# Substitutions in a nanobody against a Virgibacillus RNA 2',3'-cyclic phosphodiesterase

The nanobody covers a surface of strands and flanking loops on its target, the RNA 2',3'-cyclic phosphodiesterase from Virgibacillus. The strands present histidines, threonines and a phenylalanine, and arginines and lysines give much of the site a basic character. All structures and outcomes here are computed, and none rests on a binding measurement.

Target sequence: MNSVPHYFVAIPLPDERKNYFKEIQKVWKKRLPYKQWPHREDLHITLKFLGAVTDSRRKQLEEELSMLENQRAFNISTGGLGYFGKPDRPRVLWGGVEKTDQLQHVYDAVEACAEKVGFQREKRPYKPHITIAKNWIGGADTSVLKEAMESDHRQEEFTVDEVVLFRIHPGHSPKYEVAARYQLKGKGI

Starting nanobody (VHH) sequence: EVQLQASGGGLVQAGGSLRLSCAASRSLESFPEMGWYRQAPGKQRELVASISRGGITEYPDSVKGRFAISRDNAENTVYLQMNSLKPEDTAVYYCNTYIGPDDEFWGQGTQVTVSS

Structure prediction before any mutation:
């Protein structure tokens, strides 16, 4: 057991989106040489990776994150495939996430909370995504990946109504444990 | 692809010091976190030090005050300075990085043996 666990803050997916991306994984796992295909229960939209966090710092962080409960729930759309990495070594395959102003605002709020506990703000623009495969072990020919990205992919909306602090259990599947939940306010009319 | 090369292990008497090195194949600025882990025979791998891109360091109580993690961005290398070594520090030491919750890379281990 690690004596200093790793954590990240994320938006969890609803069951329909987990099932959708699980089916995408099933189709493409046979043809795309990624070593790892995350379990459906581990699919998420990362807001901030924190790394190793002691219990004392985690408790302070949880207290700061409670302010997220003042944020309103909002809709986002997910779907489509893309990748991070080099064109001949696409390290991460992801599902697309619409970056709305509301998603950006929640991201900025998480950054502010973490900064109060001593975590550096991310300086790069936020690029929300859902990782569905990682660790490319194929060669430089990525023509099958281009086929996957050009396939017809269904965009669907869901309501973001909570933010979760996840603990990471390396070597497990599923490997993310909910450490805390923060319910957003209902949408107003 | 990320490649990590750990080195600097060896045999040392209790109370002594060692410095481990972990050379990365990419700029360290691309990694939100680098860490050192250890695994003793029959035990689970455990974190002994981490350093964020912003310089936050974390240590478990078992090594706090004795171990220091640092980074040299110009050399793409992370170091673990281990002082006041004890026989219970005997383990294989591994360096790693997380780029995100789904994206981790590990170096090969280097053996540290602390004799009484």
């Amino acid at each position: 057991m690690n004596s200093v666990p790793h954590y990240f803050v994320a938006i969890p997916l609803p069951d329909e989106r987990k099932n959708y991306f699980k089916e995408i994984q099933k189709v493409w796992k046979k043809r795309l040489p990624y070593k790892q295909w995350p379990h459906r229960e581990d699919l998420h939209i990362t807001l901030k990776f924190l790394g190793a966090v002691t219990d004392s710092r985690r408790k302070q962080l949880e207290e700061e994150l409670s302010m997220l409960e003042n944020q309103r729930a909002f809709n986002i759309s997910t779907g489509g495939l893309g990748y991070f990495g080099k064109p001949d070594r696409p390290r991460v395959l992801w599902g697309g996430v619409e970056k709305t102003d509301q998603l950006q605002h929640v991201y900025d709020a998480v950054e502010a909370c973490a900064e109060k506990v001593g975590f550096q703000r991310e300086k790069r623009p936020y690029k929300p995504h859902i990782t569905i495969a990682k660790n490319w072990i194929g060669g430089a020919d990525t023509s099958v990946l281009k086929e996957a990205m050009e396939s017809d992919h269904r965009q669907e909306e869901f309501t973001v109504d909570e933010v979760v602090l996840f603990r990471i259990h390396p070597g497990h599947s599923p490997k993310y444990e909910v450490a805390a939940r923060y319910q957003l306010k209902g949408k107003g009319i | 692809e990320v490649q990590l090369q750990a080195s600097g292990g060896g045999l040392v008497q209790a109370g002594g010091s060692l410095r481990l090195s972990c050379a990365a194949s990419r700029s360290l600025e691309s990694f939100p976190e680098m860490g050192w882990y250890r695994q003793a025979p029959g035990k689970q791998r455990e974190l002994v030090a981490s350093i964020s891109r912003g310089g936050i360091t974390e240590y478990p109580d078992s090594v706090k005050g004795r171990f220091a993690i640092s980074r040299d961005n110009a050399e793409n290398t992370v170091y673990l300075q281990m002082n006041s070594l004890k026989p219970e520090d005997t383990a294989v030491y591994y360096c790693n990085t997380y780029i995100g919750p789904d994206d981790e890379f590990w170096g090969q281990g280097t053996q540290v043996t602390v004799s009484s």

Numbering is sequential along each chain and follows no antibody scheme. Each candidate is made from, and compared with, the reference: the best design so far, initially the starting nanobody.

## Candidate 1: P101M

P101M, in the binder's CDR3, is predicted to be strongly deleterious. The proline rests against target F8, F49 and Y176, and its backbone hydrogen-bonds to Y176. The methionine variant cannot be placed reliably on the target, so its contacts are unknown. Proline's compact ring may hold the loop in a shape that a long, flexible side chain does not maintain.

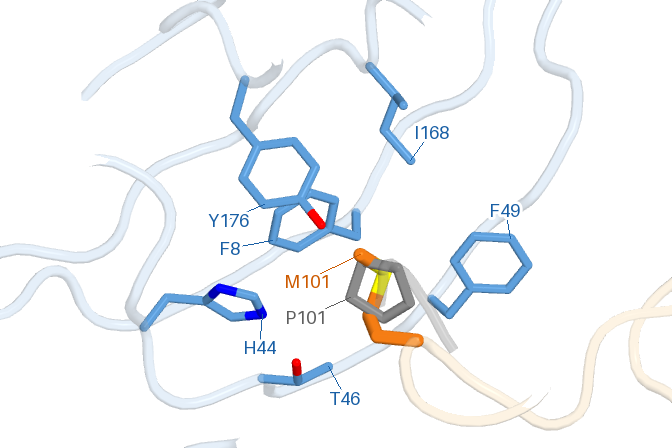
P101M near target F8, F49 and Y176, with the old side chain in gray, the new one in orange and target residues in blue. In every panel, a dashed line is a polar contact in that particular model; the text counts only contacts that most of the models share.

## Candidate 2: E33S

With E33S in CDR1, the candidate comes out far behind in the prediction. Binder E33 hydrogen-bonds to target H6 and the backbone of target A52, while lying against H6 and G51. No dependable binding mode emerges with serine, which is probably too short to span these partners.

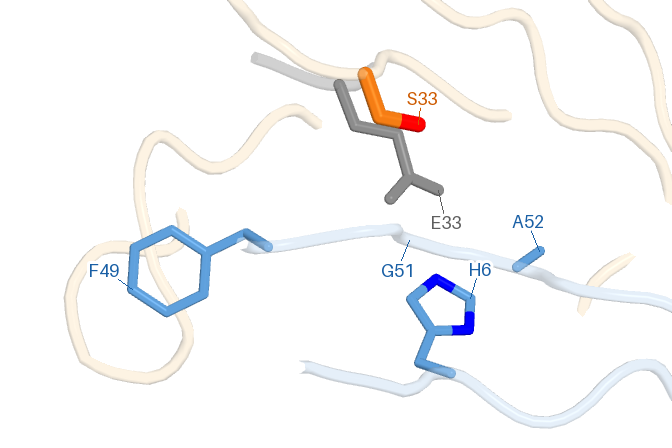
E33S beside target H6, G51 and A52.

## Candidate 3: S50W

The CDR2 substitution S50W is predicted to be highly deleterious. Binder S50 only grazes target A52, and the tryptophan variant has no well-defined placement. A light contact need not mean spare room, and the bulky indole may crowd this part of the interface.

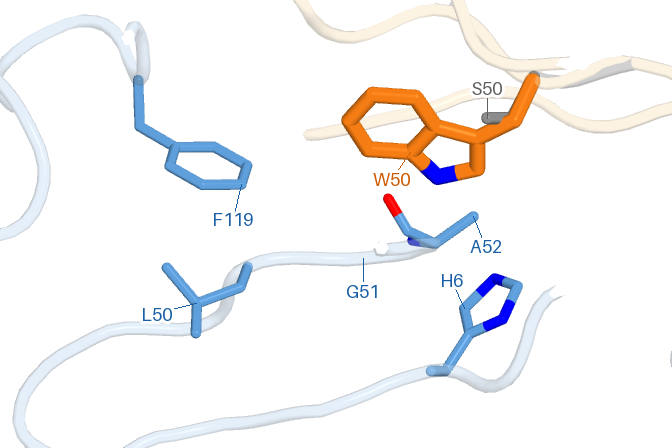
S50W, with the variant laid onto the earlier design's pose, near target H6, G51, A52 and F119.

## Candidate 4: R53K

R53K, in CDR2, comes out behind in the prediction. Binder R53 forms a salt bridge with target E122, though it also sits near the like-charged target R124. Lysine keeps the positive charge, yet the modelled complex becomes uncertain. Charge alone therefore seems a poor guide to what this position accepts.

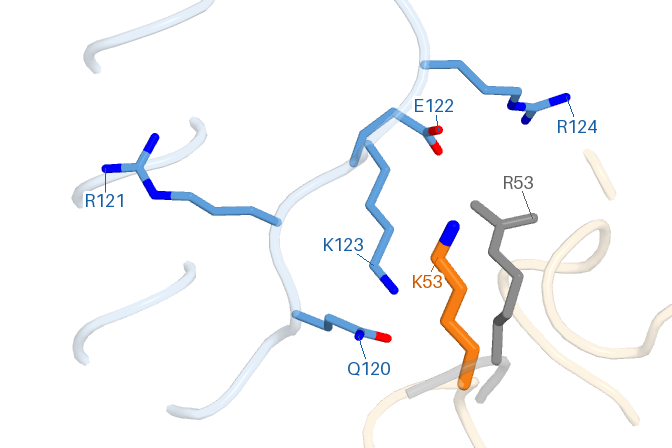
R53K next to target Q120, E122 and R124.

## Candidate 5: I56R

The prediction is neutral for I56R in CDR2. Binder I56 lies against target G118 and F119. Arginine instead hydrogen-bonds to the backbone of target A52 and leans on target R57, bringing positive charges close together. The gains and costs plausibly cancel, and the starting design remains the reference.

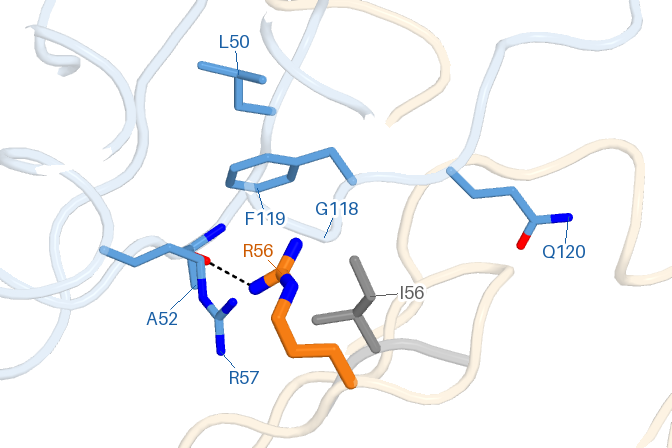
I56R among target A52, R57, G118 and F119.

## Candidate 6: D103E

D103E, in CDR3, is predicted to be beneficial. Binder D103 forms a salt bridge with target R91. Glutamate keeps that bridge and also nestles against target R91 and V92. Its extra methylene appears to supply reach and some nonpolar contact without giving up the charge pairing. D103E is carried forward in the new reference.

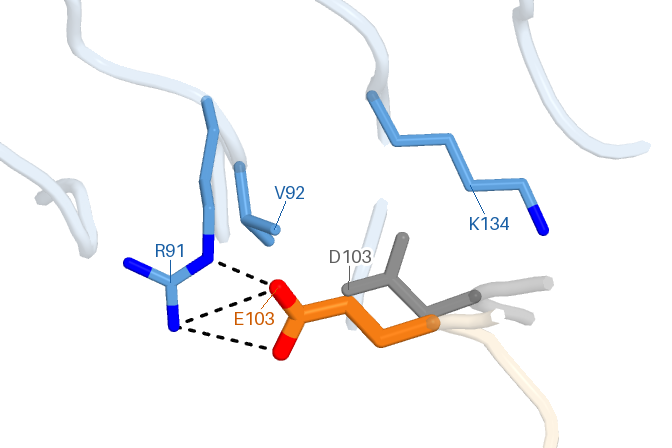
D103E with target R91, V92 and K134.

## Candidate 7: E33S

On the reference carrying D103E, E33S again falls far behind in the prediction. Binder E33 still hydrogen-bonds to target H6 and the A52 backbone in that reference, and serine again leaves the complex unresolved. The improvement in CDR3 does not seem to compensate for this loss in CDR1.

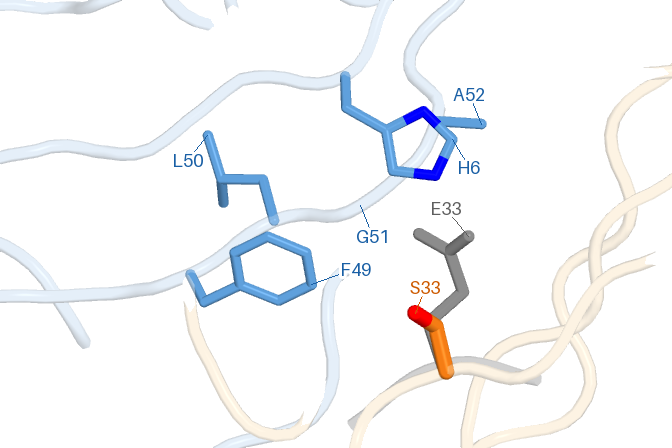
E33S near target H6, F49, G51 and A52.

## Candidate 8: D102N

D102N, in CDR3, is predicted to be deleterious. Binder D102 hydrogen-bonds to target H44 and Y176, touches target T131, and makes a backbone hydrogen bond to target K134. Asparagine retains most of this and adds packing against K134, but loses the bond to H44. Since the side chains are similar in size, that lost bond or the missing negative charge in a basic neighbourhood is a likely cause.

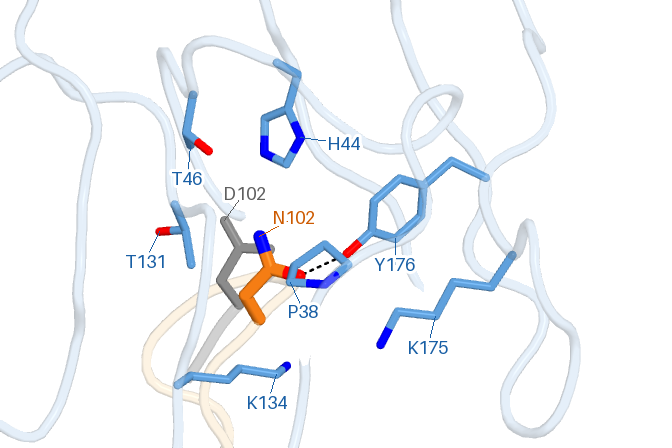
D102N surrounded by target H44, T131, K134 and Y176.

## Candidate 9: Y59Q

Y59Q, in CDR2, comes out level with the reference in the prediction. Binder Y59 merely brushes target V4, and glutamine makes no persistent target contact. The position appears to contribute little with either residue, and the reference keeps tyrosine.

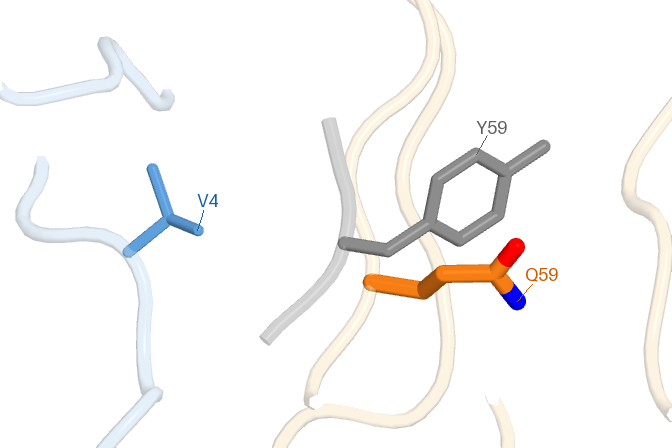
Y59Q and target V4.

## Candidate 10: E33Y

The predicted effect of E33Y in CDR1 is strongly deleterious. It removes the carboxylate that links target H6 to the A52 backbone, and no trustworthy arrangement of the complex results. Tyrosine has length and a hydrogen-bonding tip, but its rigid, uncharged ring probably cannot reproduce glutamate's fit beside target G51.

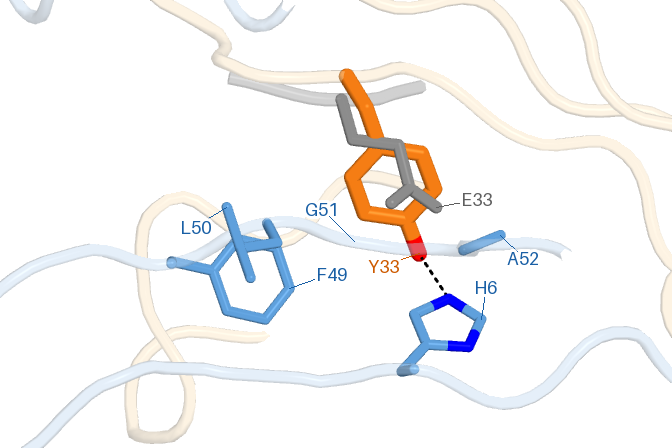
E33Y alongside target H6, F49, G51 and A52.

## Candidate 11: E33T

E33T, at the same CDR1 position, puts the candidate far behind in the prediction. Its position on the target is too uncertain to read contacts from. Like serine, threonine offers a hydroxyl close to the backbone, presumably too close to bridge target H6 and A52 as glutamate does.

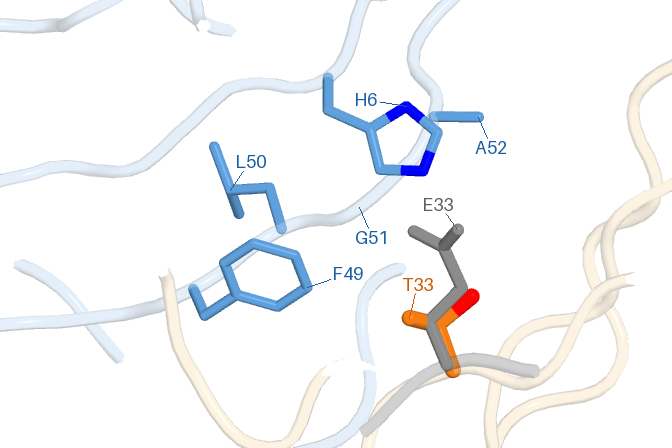
E33T facing target H6, G51 and A52.

## Candidate 12: D102L

In CDR3, D102L is predicted to be severely deleterious. Leucine's side chain cannot make aspartate's hydrogen bonds to target H44 and Y176, and the variant finds no settled binding mode. It fares worse than asparagine, which suggests that polarity matters here in addition to charge.

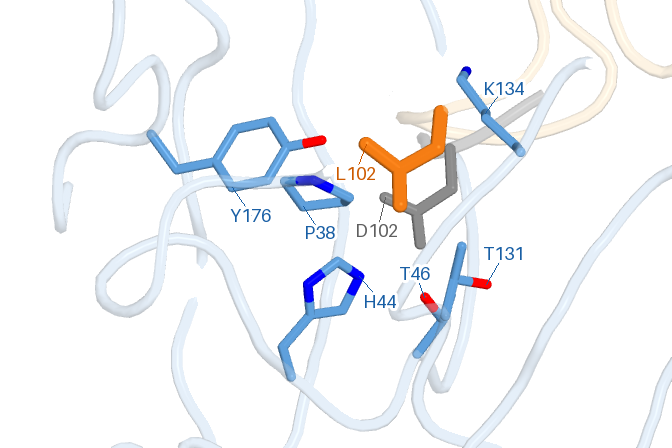
D102L amid target H44, T131, K134 and Y176.

## Candidate 13: E103A

The CDR3 substitution E103A comes out far behind in the prediction. Alanine lacks both the charge to pair with target R91 and the length with which glutamate meets target V92, and the complex is no longer modelled reliably. Taken with D103E, this points to an acidic side chain as an important anchor here.

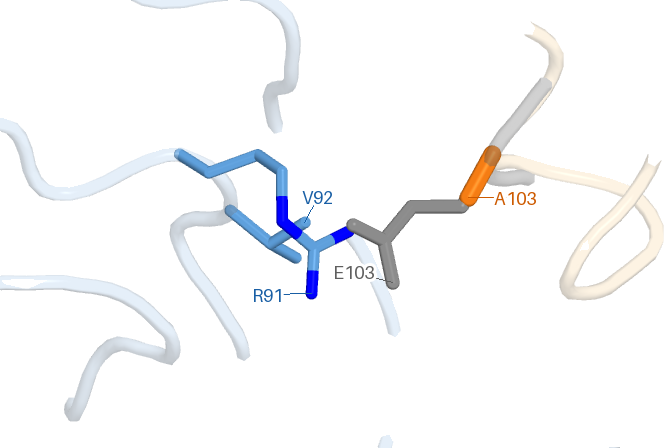
E103A opposite target R91 and V92.

## Candidate 14: R53S

R53S, in CDR2, is predicted to be neutral. In the current reference, binder R53 lies along target Q120 and forms a salt bridge with target E122. Serine trades these for a hydrogen bond to Q120, so the bridge appears replaceable. The contacts do not explain why serine is tolerated when lysine, tested on the earlier reference, is not. The reference keeps R53.

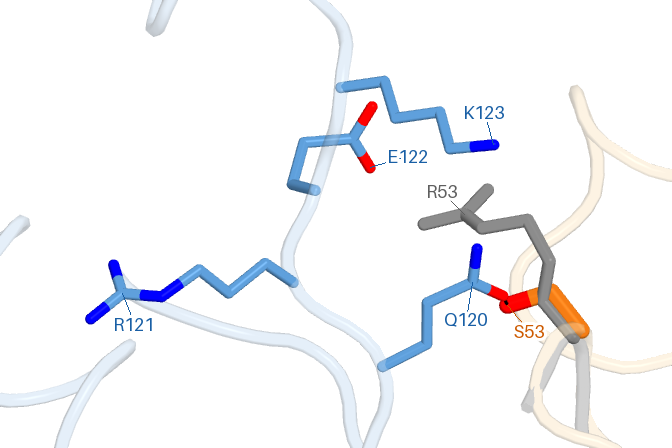
R53S beside target Q120 and E122.

## Candidate 15: Y98D

Y98D, in CDR3, is strongly deleterious in the prediction. The ring of binder Y98 sits against target H6 and F49, whereas the aspartate variant has no reliable placement. Exchanging an aromatic surface for a small charged group probably removes packing and may bury a poorly satisfied charge. Acidic residues suit other CDR3 positions, but apparently not this one.

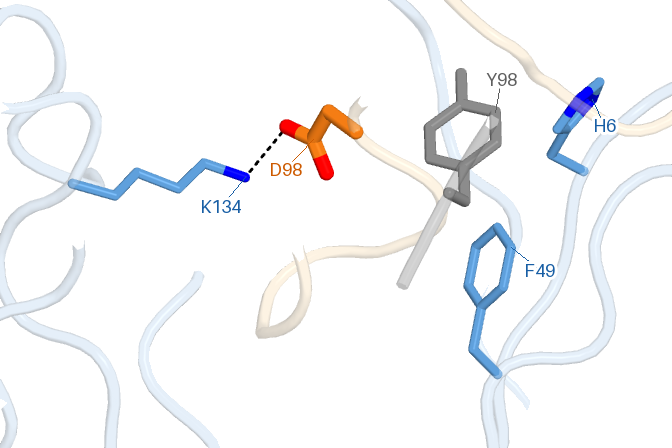
Y98D near target H6, F49 and K134.

## Candidate 16: P32L

With P32L in CDR1, the candidate comes out ahead in the prediction. Binder P32 hardly reaches target F49, while leucine settles against its ring, a natural match between nonpolar surfaces.

Elsewhere, binder Y37 loses its hydrogen bond to target H6, binder I56 its contact with target G118, and binder D102 its hydrogen bond to target Y176. Better coverage of F49, perhaps helped by a freer backbone, seems to outweigh these losses. P32L joins D103E in the reference.

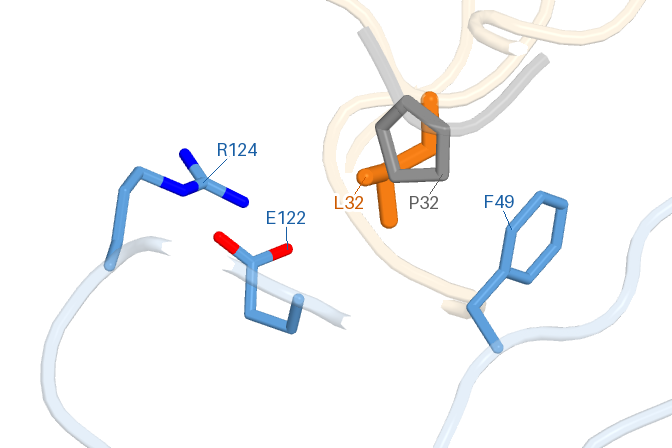
P32L with target F49, E122 and R124.

## Candidate 17: E33G

E33G, in CDR1, is predicted to be highly deleterious. Next to the new leucine, binder E33 still hydrogen-bonds to target H6 and the A52 backbone and touches target G51. Glycine has no side chain to make these contacts and may also loosen the loop. No convincing complex is obtained.

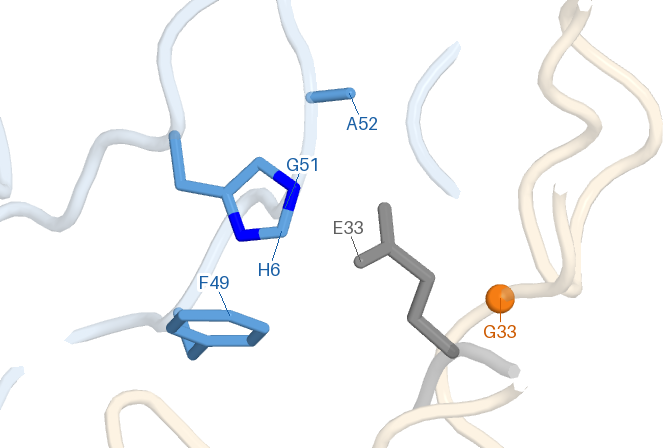
E33G next to target H6, F49, G51 and A52.

## Candidate 18: I99Y

I99Y, in CDR3, is predicted to be beneficial. Binder I99 has only a glancing contact with target R124, whereas tyrosine lies against target R91, the arginine already paired with binder E103. Aromatic rings often associate well with arginine's flat, charged end, which may account for the gain. I99Y is carried forward.

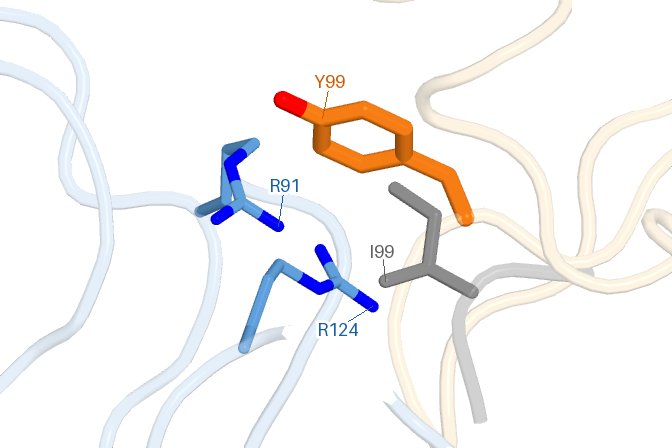
I99Y with target R91 and R124.

## P32L+I99Y+D103E

The best design overall carries P32L+I99Y+D103E. It comes out far ahead of the starting nanobody in the prediction, although its interface is modelled with only moderate confidence.

Final nanobody sequence: EVQLQASGGGLVQAGGSLRLSCAASRSLESFLEMGWYRQAPGKQRELVASISRGGITEYPDSVKGRFAISRDNAENTVYLQMNSLKPEDTAVYYCNTYYGPDEEFWGQGTQVTVSS

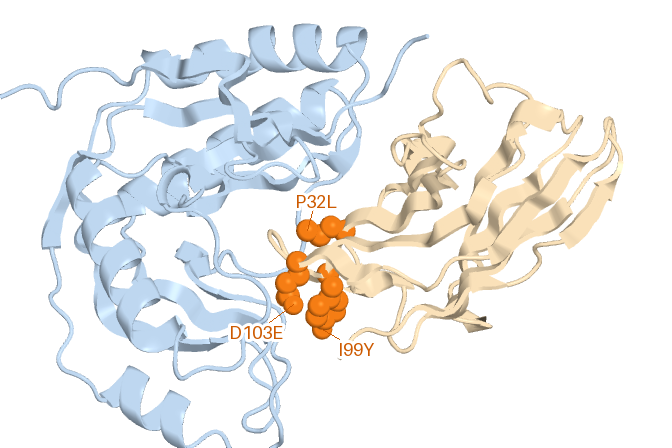
The whole final complex, with the target in pale blue, the binder in pale orange and the side chains changed by P32L+I99Y+D103E as orange spheres.

## What the predictions favor against this target

The predictions favor precisely placed acidic side chains on the binder. E33 links target H6 to the A52 backbone, D102 sits among target H44, T131 and K134, and E103 pairs with target R91, where glutamate is preferred to aspartate.

Around these anchors, they favor nonpolar and aromatic packing: binder L32 and Y98 on target F49, and binder Y99 on target R91. Proline is preferred to methionine at binder position 101, although its modelled partner shifts to target T46 in the final design. Binder positions 53, 56 and 59 allow some latitude, accepting serine, arginine and glutamine respectively without a clear gain.

The changes to avoid, as predicted, are replacing binder E33 with a small residue or tyrosine, removing the acid at 102 or 103, putting aspartate at 98, and introducing tryptophan at 50. Even conservative exchanges need checking, since R53K and D102N are both predicted to be deleterious.